The target was an acyl-CoA thioesterase from Cryomorphaceae.

Target sequence: MKKSYPIHIRYNDIDSMGHVNNAVYLSYFEQARIDHFSEHVGKDWDWQTEGTLLARNEVDYKVPILLNDKPRIEVWVSQMGTKSMDVSYRIVKDVKGEEVLCTTGKSIVVCFNYQTQKTIPVPVKWREIVEKEV

Starting minibinder sequence: STFEELAERARRRAEREGITSERVRQQIDLAVEVVDAMDPRTEEEIEEAKDVFYDLVRAAFERNQ

Predicted starting complex, target first:
Amino acid sequence: MKKSYPIHIRYNDIDSMGHVNNAVYLSYFEQARIDHFSEHVGKDWDWQTEGTLLARNEVDYKVPILLNDKPRIEVWVSQMGTKSMDVSYRIVKDVKGEEVLCTTGKSIVVCFNYQTQKTIPVPVKWREIVEKEV
Amino acid sequence: STFEELAERARRRAEREGITSERVRQQIDLAVEVVDAMDPRTEEEIEEAKDVFYDLVRAAFERNQ
């Protein structure tokens, strides 16, 4: 099941053209996936030994986001590997009662133990989260 | 694996350029670890993993100067 979170646009997110800076979208993606997983594994999860390493981000910018917009981000695991996950995103906003698709994206994350500097299998507790979302 | 062949090329490049940094060697090894963990199967996935490998290695060489 997809989860949706409001995006809190900060004044510093906005460039001189009045749009959310393209690089800031990656921060929105990161916050959304952390919030998504943290809701299920708890805020005390040891990200150092059972964490993630970002291997790739893809972003398609369709409709700019402006300071006074109230966007939300939808996040879900779209593919689960043995040691990696694809996390997909949609950023949307409502305009005159219609949903407008602003952004799509994908992150490829590899499960990683920062203390040993080794990749690890997707933790069982994370794999269970994806199974519950079906 | 294909990625180990790419790593050997990167190690030979470092050797030719006189780069003896342990950091660069560790970054090459990490790059192989990461792309192997992606478990690429399709042609598109393999090209994606190669791009990740090159980006990780390029960053290591640039930080070393």

Every structure and binding outcome described here was computed, and none was measured experimentally.

The first step, M38L, was predicted to make the interaction neither stronger nor weaker than in the starting design, the initial baseline. Met38, in the binder's second helix, had packed against target Ile108, whereas the shorter, branched leucine met Val110. One hydrophobic contact replaced another, and binder Glu48 lost its salt bridges to target Arg56 and Lys106. The mutation was not kept.

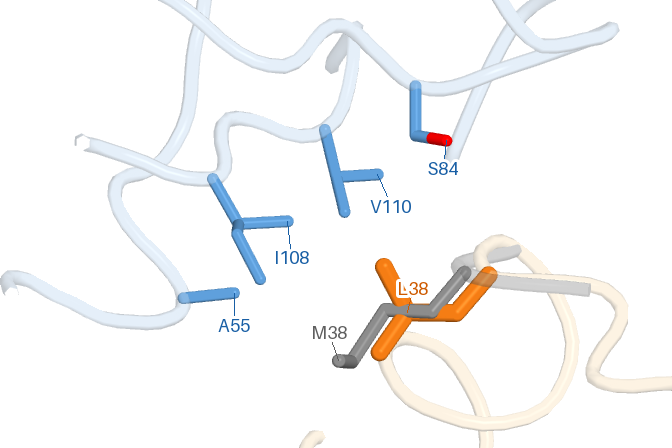
M38L beside target Ala55, Ser84, Ile108 and Val110, with the old side chain gray, the new one orange and target residues blue. Each close-up shows one of several predicted models, with close polar atoms joined by dashes; some don't hold up in repeat predictions, and the text doesn't count them.

The D39E variant, modelled with the target, seemed no different as a binder. Asp39, in a binder loop, had made no lasting contact, while the longer glutamate hydrogen-bonded to target Thr82, including its backbone. Binder Ala37 gained a backbone hydrogen bond to target Ser84, but binder Glu48 left Ile108. The baseline stood.

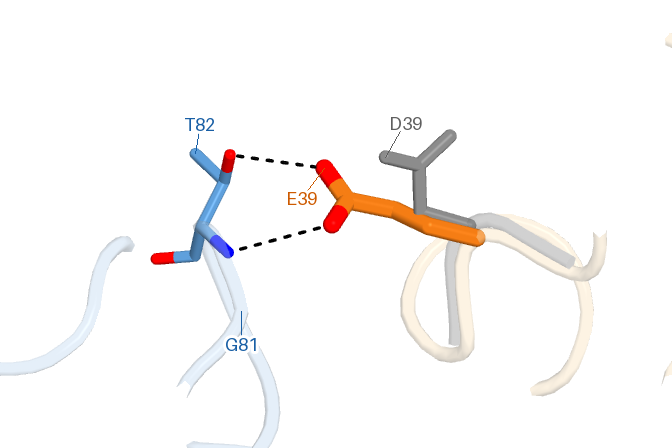
D39E beside target Gly81 and Thr82.

The E33Q/V34Y/A37Y/M38W variant, built next, was predicted to be a weaker binder than the baseline. Along the binder's second helix, Glu33 had hydrogen-bonded to target Thr119, Val34 had touched Leu53, Ala37 had rested against Lys83, Val110 and Thr119, and Met38 had met Ile108. The variant had no reliable placement and was dropped. Three added aromatic side chains may have crowded this face.

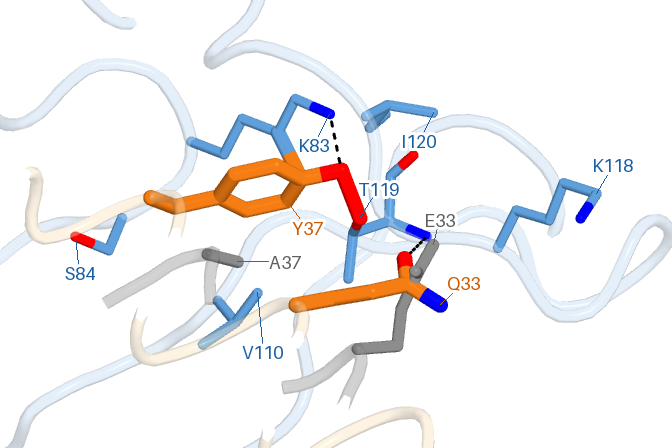
A37Y and E33Q beside target Lys83, Val110 and Thr119.

In the E33L/A37E/E45W variant, predicted binding was weaker than in the baseline. Leucine could not reproduce the side-chain hydrogen bonding of binder Glu33, and position 37 now carried a charge near hydrophobic target Val110. Glu45, in the binder's third helix, had only grazed target Gln79. With the complex uncertain, no single cause emerged, and the set was discarded.

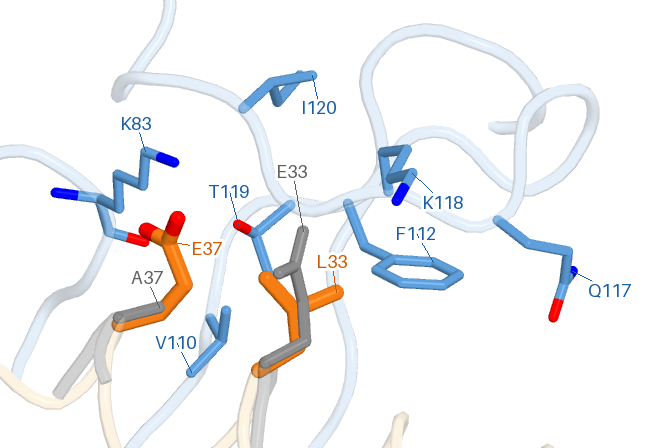
A37E and E33L, overlaid on the earlier pose, beside target Lys83, Val110 and Thr119.

Relative to the baseline, L30A/A37L weakened the predicted interaction. Leu30, in the binder's second helix, had packed against target Phe112. The pair removed hydrophobic bulk there and added it where alanine had sat close to the target. Either change could have spoiled the fit, but the model offered no dependable arrangement to distinguish them. Neither was retained.

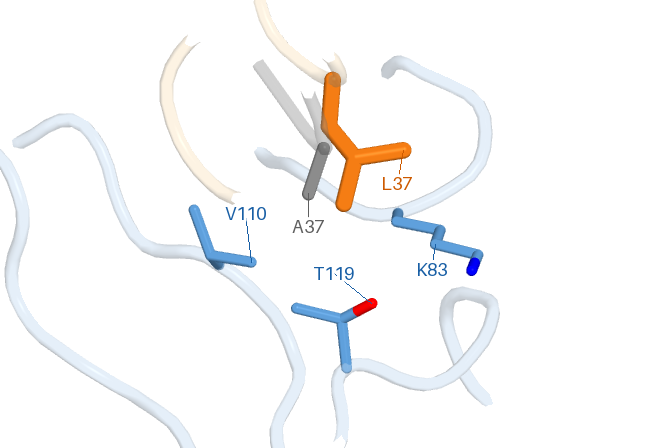
A37L beside target Lys83, Val110 and Thr119.

Modelled in complex, the E33A variant appeared to be a weaker binder. Binder Glu33 had both packed against target Thr119 and hydrogen-bonded to it, including its backbone. Alanine's methyl group cannot form such bonds, and this mutation alone left the binding position unresolved. The carboxylate therefore seemed to anchor the helix to that target strand, and it stayed.

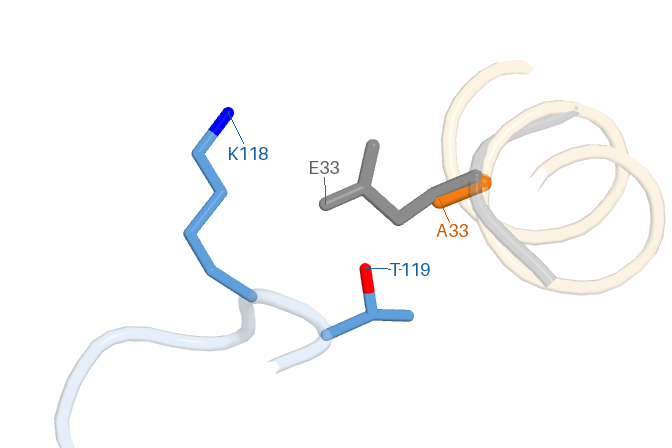
E33A, overlaid on the earlier pose, beside target Lys118 and Thr119.

The next step produced V34S/A37Q/E48Y/V52Y, which was computed to bind more weakly than the baseline. In the binder's third helix, Glu48 had formed salt bridges with target Arg56 and Lys106, and Val52 had packed against Ala55 and Arg56. Tyrosines removed the charge and added bulk, while positions 34 and 37 became polar. No trustworthy complex emerged to apportion the effect, and the baseline remained.

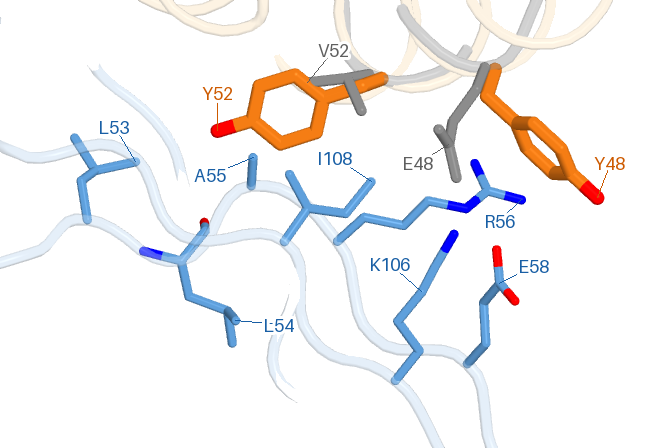
E48Y and V52Y, overlaid on the earlier pose, beside target Ala55, Arg56, Lys106 and Ile108.

With E33L/E48D, the modelled association was weaker than in the baseline. Aspartate preserved the charge at binder position 48 but shortened its reach toward target Arg56 and Lys106. Leucine again removed the carboxylate facing target Thr119, which, judging from E33A, might have sufficed to explain the loss. The variant could not be placed with confidence and was set aside.

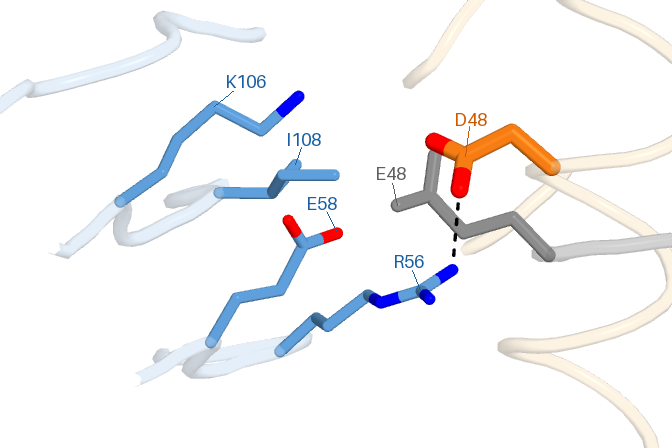
E48D beside target Arg56, Glu58, Lys106 and Ile108.

Compared with the baseline, E33D made the predicted interaction stronger. Binder Asp33 kept the hydrogen bonds and packing with target Thr119, using a side chain one methylene shorter. Binder Ala37 gained a backbone hydrogen bond to target Ser84, and Met38 reached target Ala55, suggesting that the helix had settled differently. The gain came even though binder Glu48 lost target Lys106 and Ile108 and binder Asp51 lost its salt bridge to Arg56. This variant became the baseline.

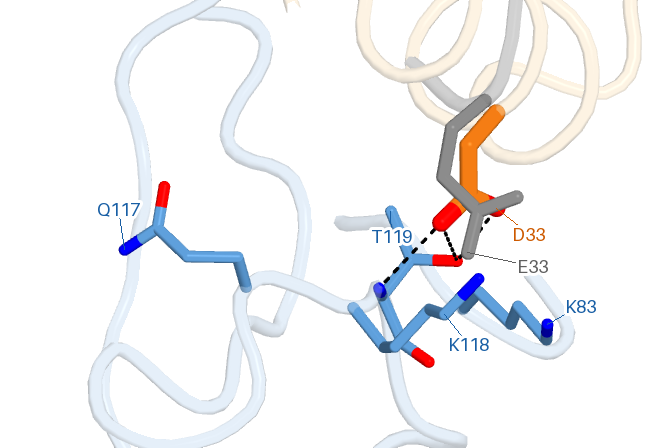
E33D beside target Lys83, Gln117, Lys118 and Thr119.

The D33E/A37V variant seemed, in the model, a much weaker binder, and was rejected. Restoring glutamate undid the previous step, so the sequence differed from the starting design only by Val37. The starting design had adopted a defined position on the target, whereas this variant did not. That implicated valine, whose branched side chain probably could not fit where alanine had met target Lys83, Val110 and Thr119.

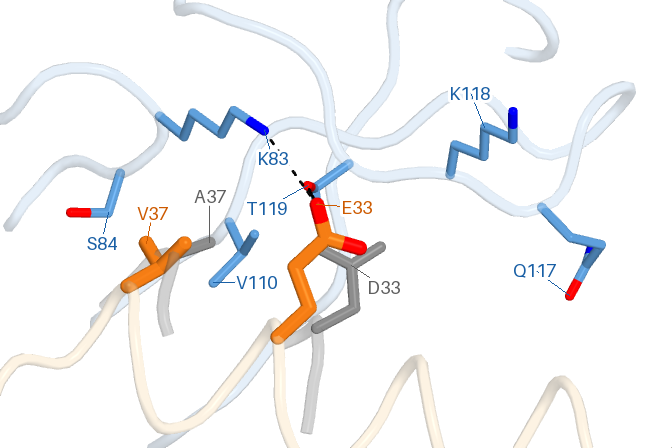
A37V and D33E beside target Lys83, Ser84, Val110 and Thr119.

Built on the Asp33 baseline, M38L/E48I/D51E was predicted to be the stronger binder. Binder Leu38 exchanged target Ala55 and Ile108 for Val110. Ile48 kept the packing against target Arg56 while removing a negative charge near target Glu58, and the longer Glu51 formed a salt bridge with Arg56. Binder Ala37 lost its bond to Ser84. Since M38L had earlier been neutral, the changes around Arg56 were a plausible source of the gain, although they were never tested singly. All three were carried forward.

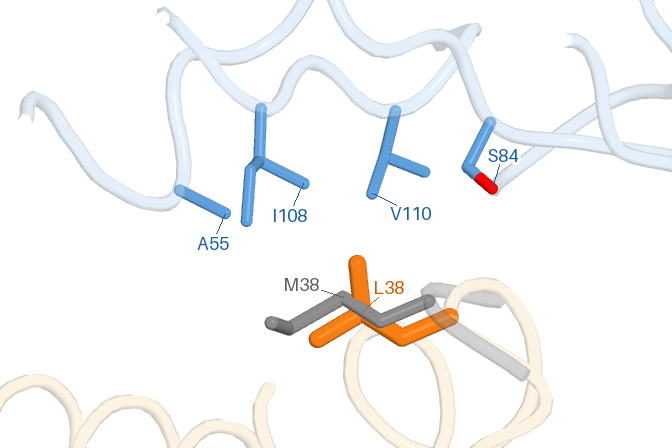
M38L beside target Ala55, Ser84, Ile108 and Val110.

In the L30V/D36E/D39E/R63A variant, computed binding was stronger than in the baseline. Binder Val30 kept target Phe112 and added Gln117, while Glu39 hydrogen-bonded to Thr82. Contact with target Val110 passed from binder Ala37 to Val34. Binder positions 36 and 63 had no persistent contact before or after. D39E alone had been neutral in the starting design, and no one mutation could be credited here. The set became the baseline.

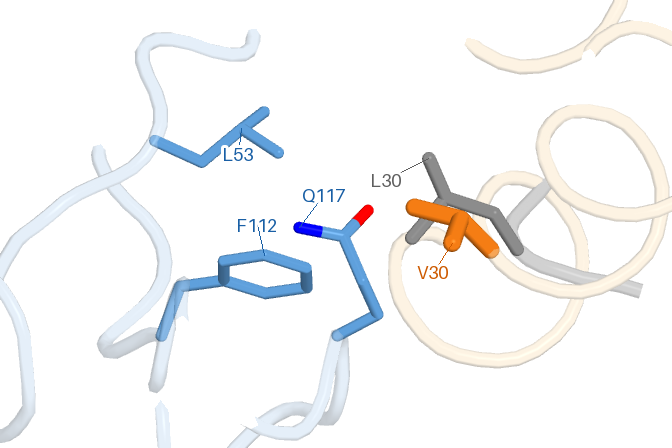
L30V beside target Leu53, Phe112 and Gln117.

Against this baseline, A37V/L38F/E51Q greatly weakened the predicted interaction. Valine again enlarged binder position 37, phenylalanine put a rigid ring where Leu38 had met target Val110, and glutamine removed the charge that had paired with target Arg56. Any of these might have contributed, and the model gave no credible complex. The mutations were abandoned.

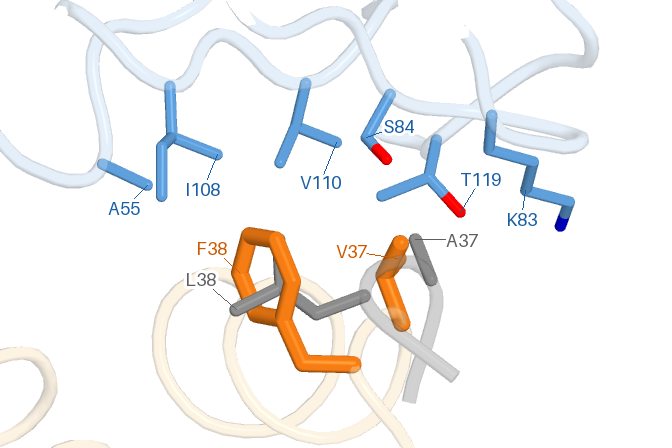
A37V and L38F beside target Lys83, Ile108, Val110 and Thr119.

The modelled D33F/E39Q variant appeared to bind far more weakly. Phenylalanine could not replace the hydrogen bonds from binder Asp33 to target Thr119. Glutamine could in principle still bond to target Thr82, but lacked the charge of Glu39. The placement became uncertain, consistent with the earlier losses of the carboxylate at 33, and the baseline was retained.

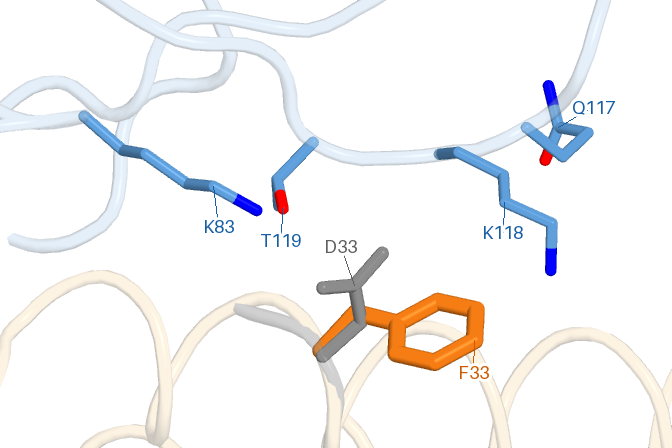
D33F, overlaid on the earlier pose, beside target Lys83, Gln117, Lys118 and Thr119.

The I19L/V35A variant, made next, was predicted to be a stronger binder than the baseline. Neither binder position, 19 in a loop or 35 in the second helix, touched the target consistently before or after, so the contacts did not explain the gain. An indirect effect on the binder's own shape was possible, as alanine favors helices more than valine does. Both mutations were kept.

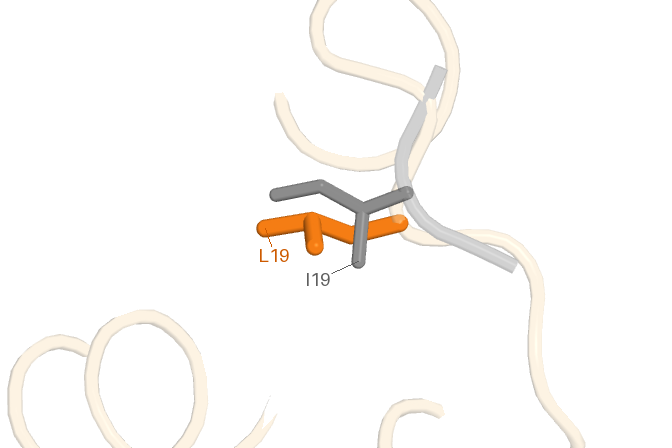
I19L, with no target residue close enough to be drawn.

For D33L/E39Q/V52Y, the predicted association was much weaker than for the baseline. The mutations removed the binder carboxylates that had bonded to target Thr119 and Thr82, and put a large ring where Val52 had met target Ala55. No reliable binding position remained, and their separate effects could not be resolved. None was adopted.

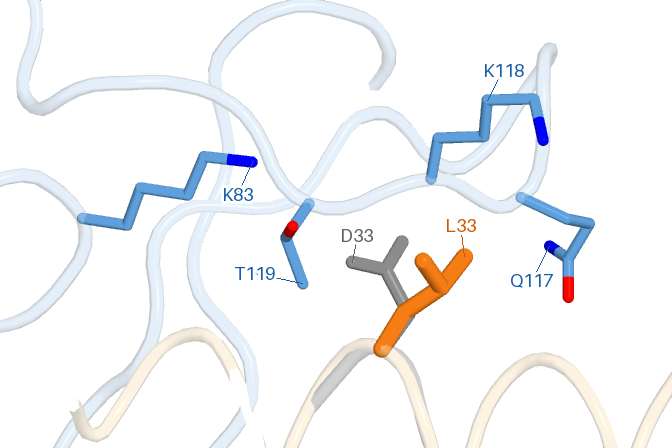
D33L, overlaid on the earlier pose, beside target Lys83, Gln117, Lys118 and Thr119.

Relative to the baseline, E39K made the computed interaction far weaker and left the complex ill-defined. Binder Glu39 had hydrogen-bonded to target Thr82, including its backbone. Lost bonds seemed an incomplete explanation, because Asp39 had been tolerated without them. Lysine also reversed the charge beside the target loop bearing Lys83, so repulsion may have contributed. Glutamate was retained.

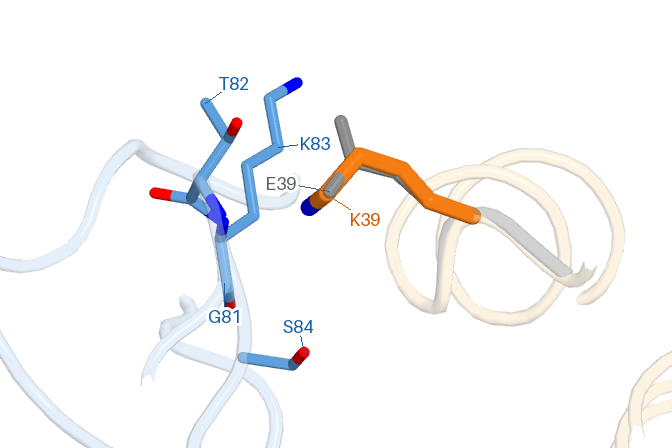
E39K, overlaid on the earlier pose, beside target Gly81, Thr82, Lys83 and Ser84.

Modelled with the target, V30M/I48Y seemed a far weaker binder. Binder Met30 kept target Phe112 but lost Gln117, and Tyr48 touched Ile108 as well as Arg56. Elsewhere, binder Val34 moved from target Val110 to Phe112, Val52 left Ala55, and the salt bridge from Glu51 to Arg56 broke. The larger side chains apparently gained local contact at the expense of the overall fit, and the pair was not kept.

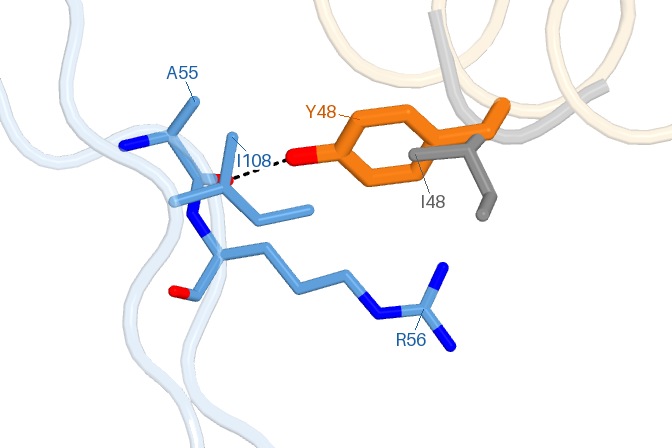
I48Y beside target Ala55, Arg56 and Ile108.

The best design overall was thus I19L/L30V/E33D/V35A/D36E/M38L/D39E/E48I/D51E/R63A. It had a confidently modelled interface and was predicted to bind far more strongly than the starting design.

Final sequence: STFEELAERARRRAEREGLTSERVRQQIDVAVDVAEALEPRTEEEIEIAKEVFYDLVRAAFEANQ

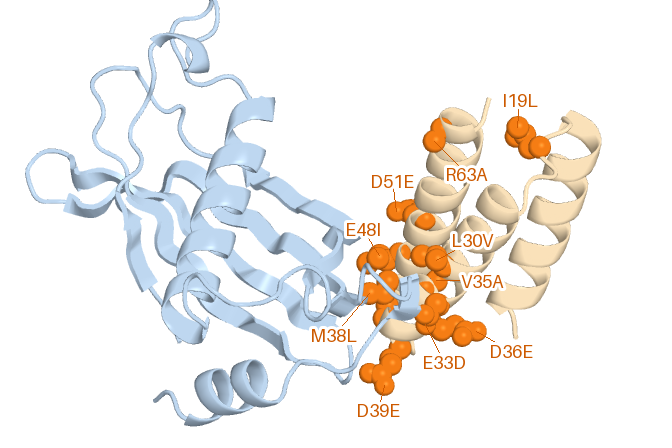
The final complex, with the target pale blue, the binder pale orange and side chains that differ from the start shown as orange spheres.

For this target, the predictions favored compact hydrophobic side chains laid across its strands. Binder Val30 met target Phe112 and Gln117, with Gln26 also touching Gln117. Binder Val34 covered target Leu53 and Val110, Leu38 met Val110, Ile48 rested against Arg56, and Val52 met Ala55. Position 37, facing target Lys83 and Thr119, was best left as alanine, since every variant that enlarged it fared worse.

The predictions also favored acidic binder residues around this patch. The clearest case was position 33, where aspartate served better than glutamate in bonding to target Thr119. Glu39 bonded to Thr82 in the target loop, and Glu51 paired with target Arg56, although neither was shown to help on its own. The models disfavored removing the carboxylate at 33, placing a positive charge at 39 and adding bulky aromatic residues to the binding face, though the aromatics were tried only alongside other mutations.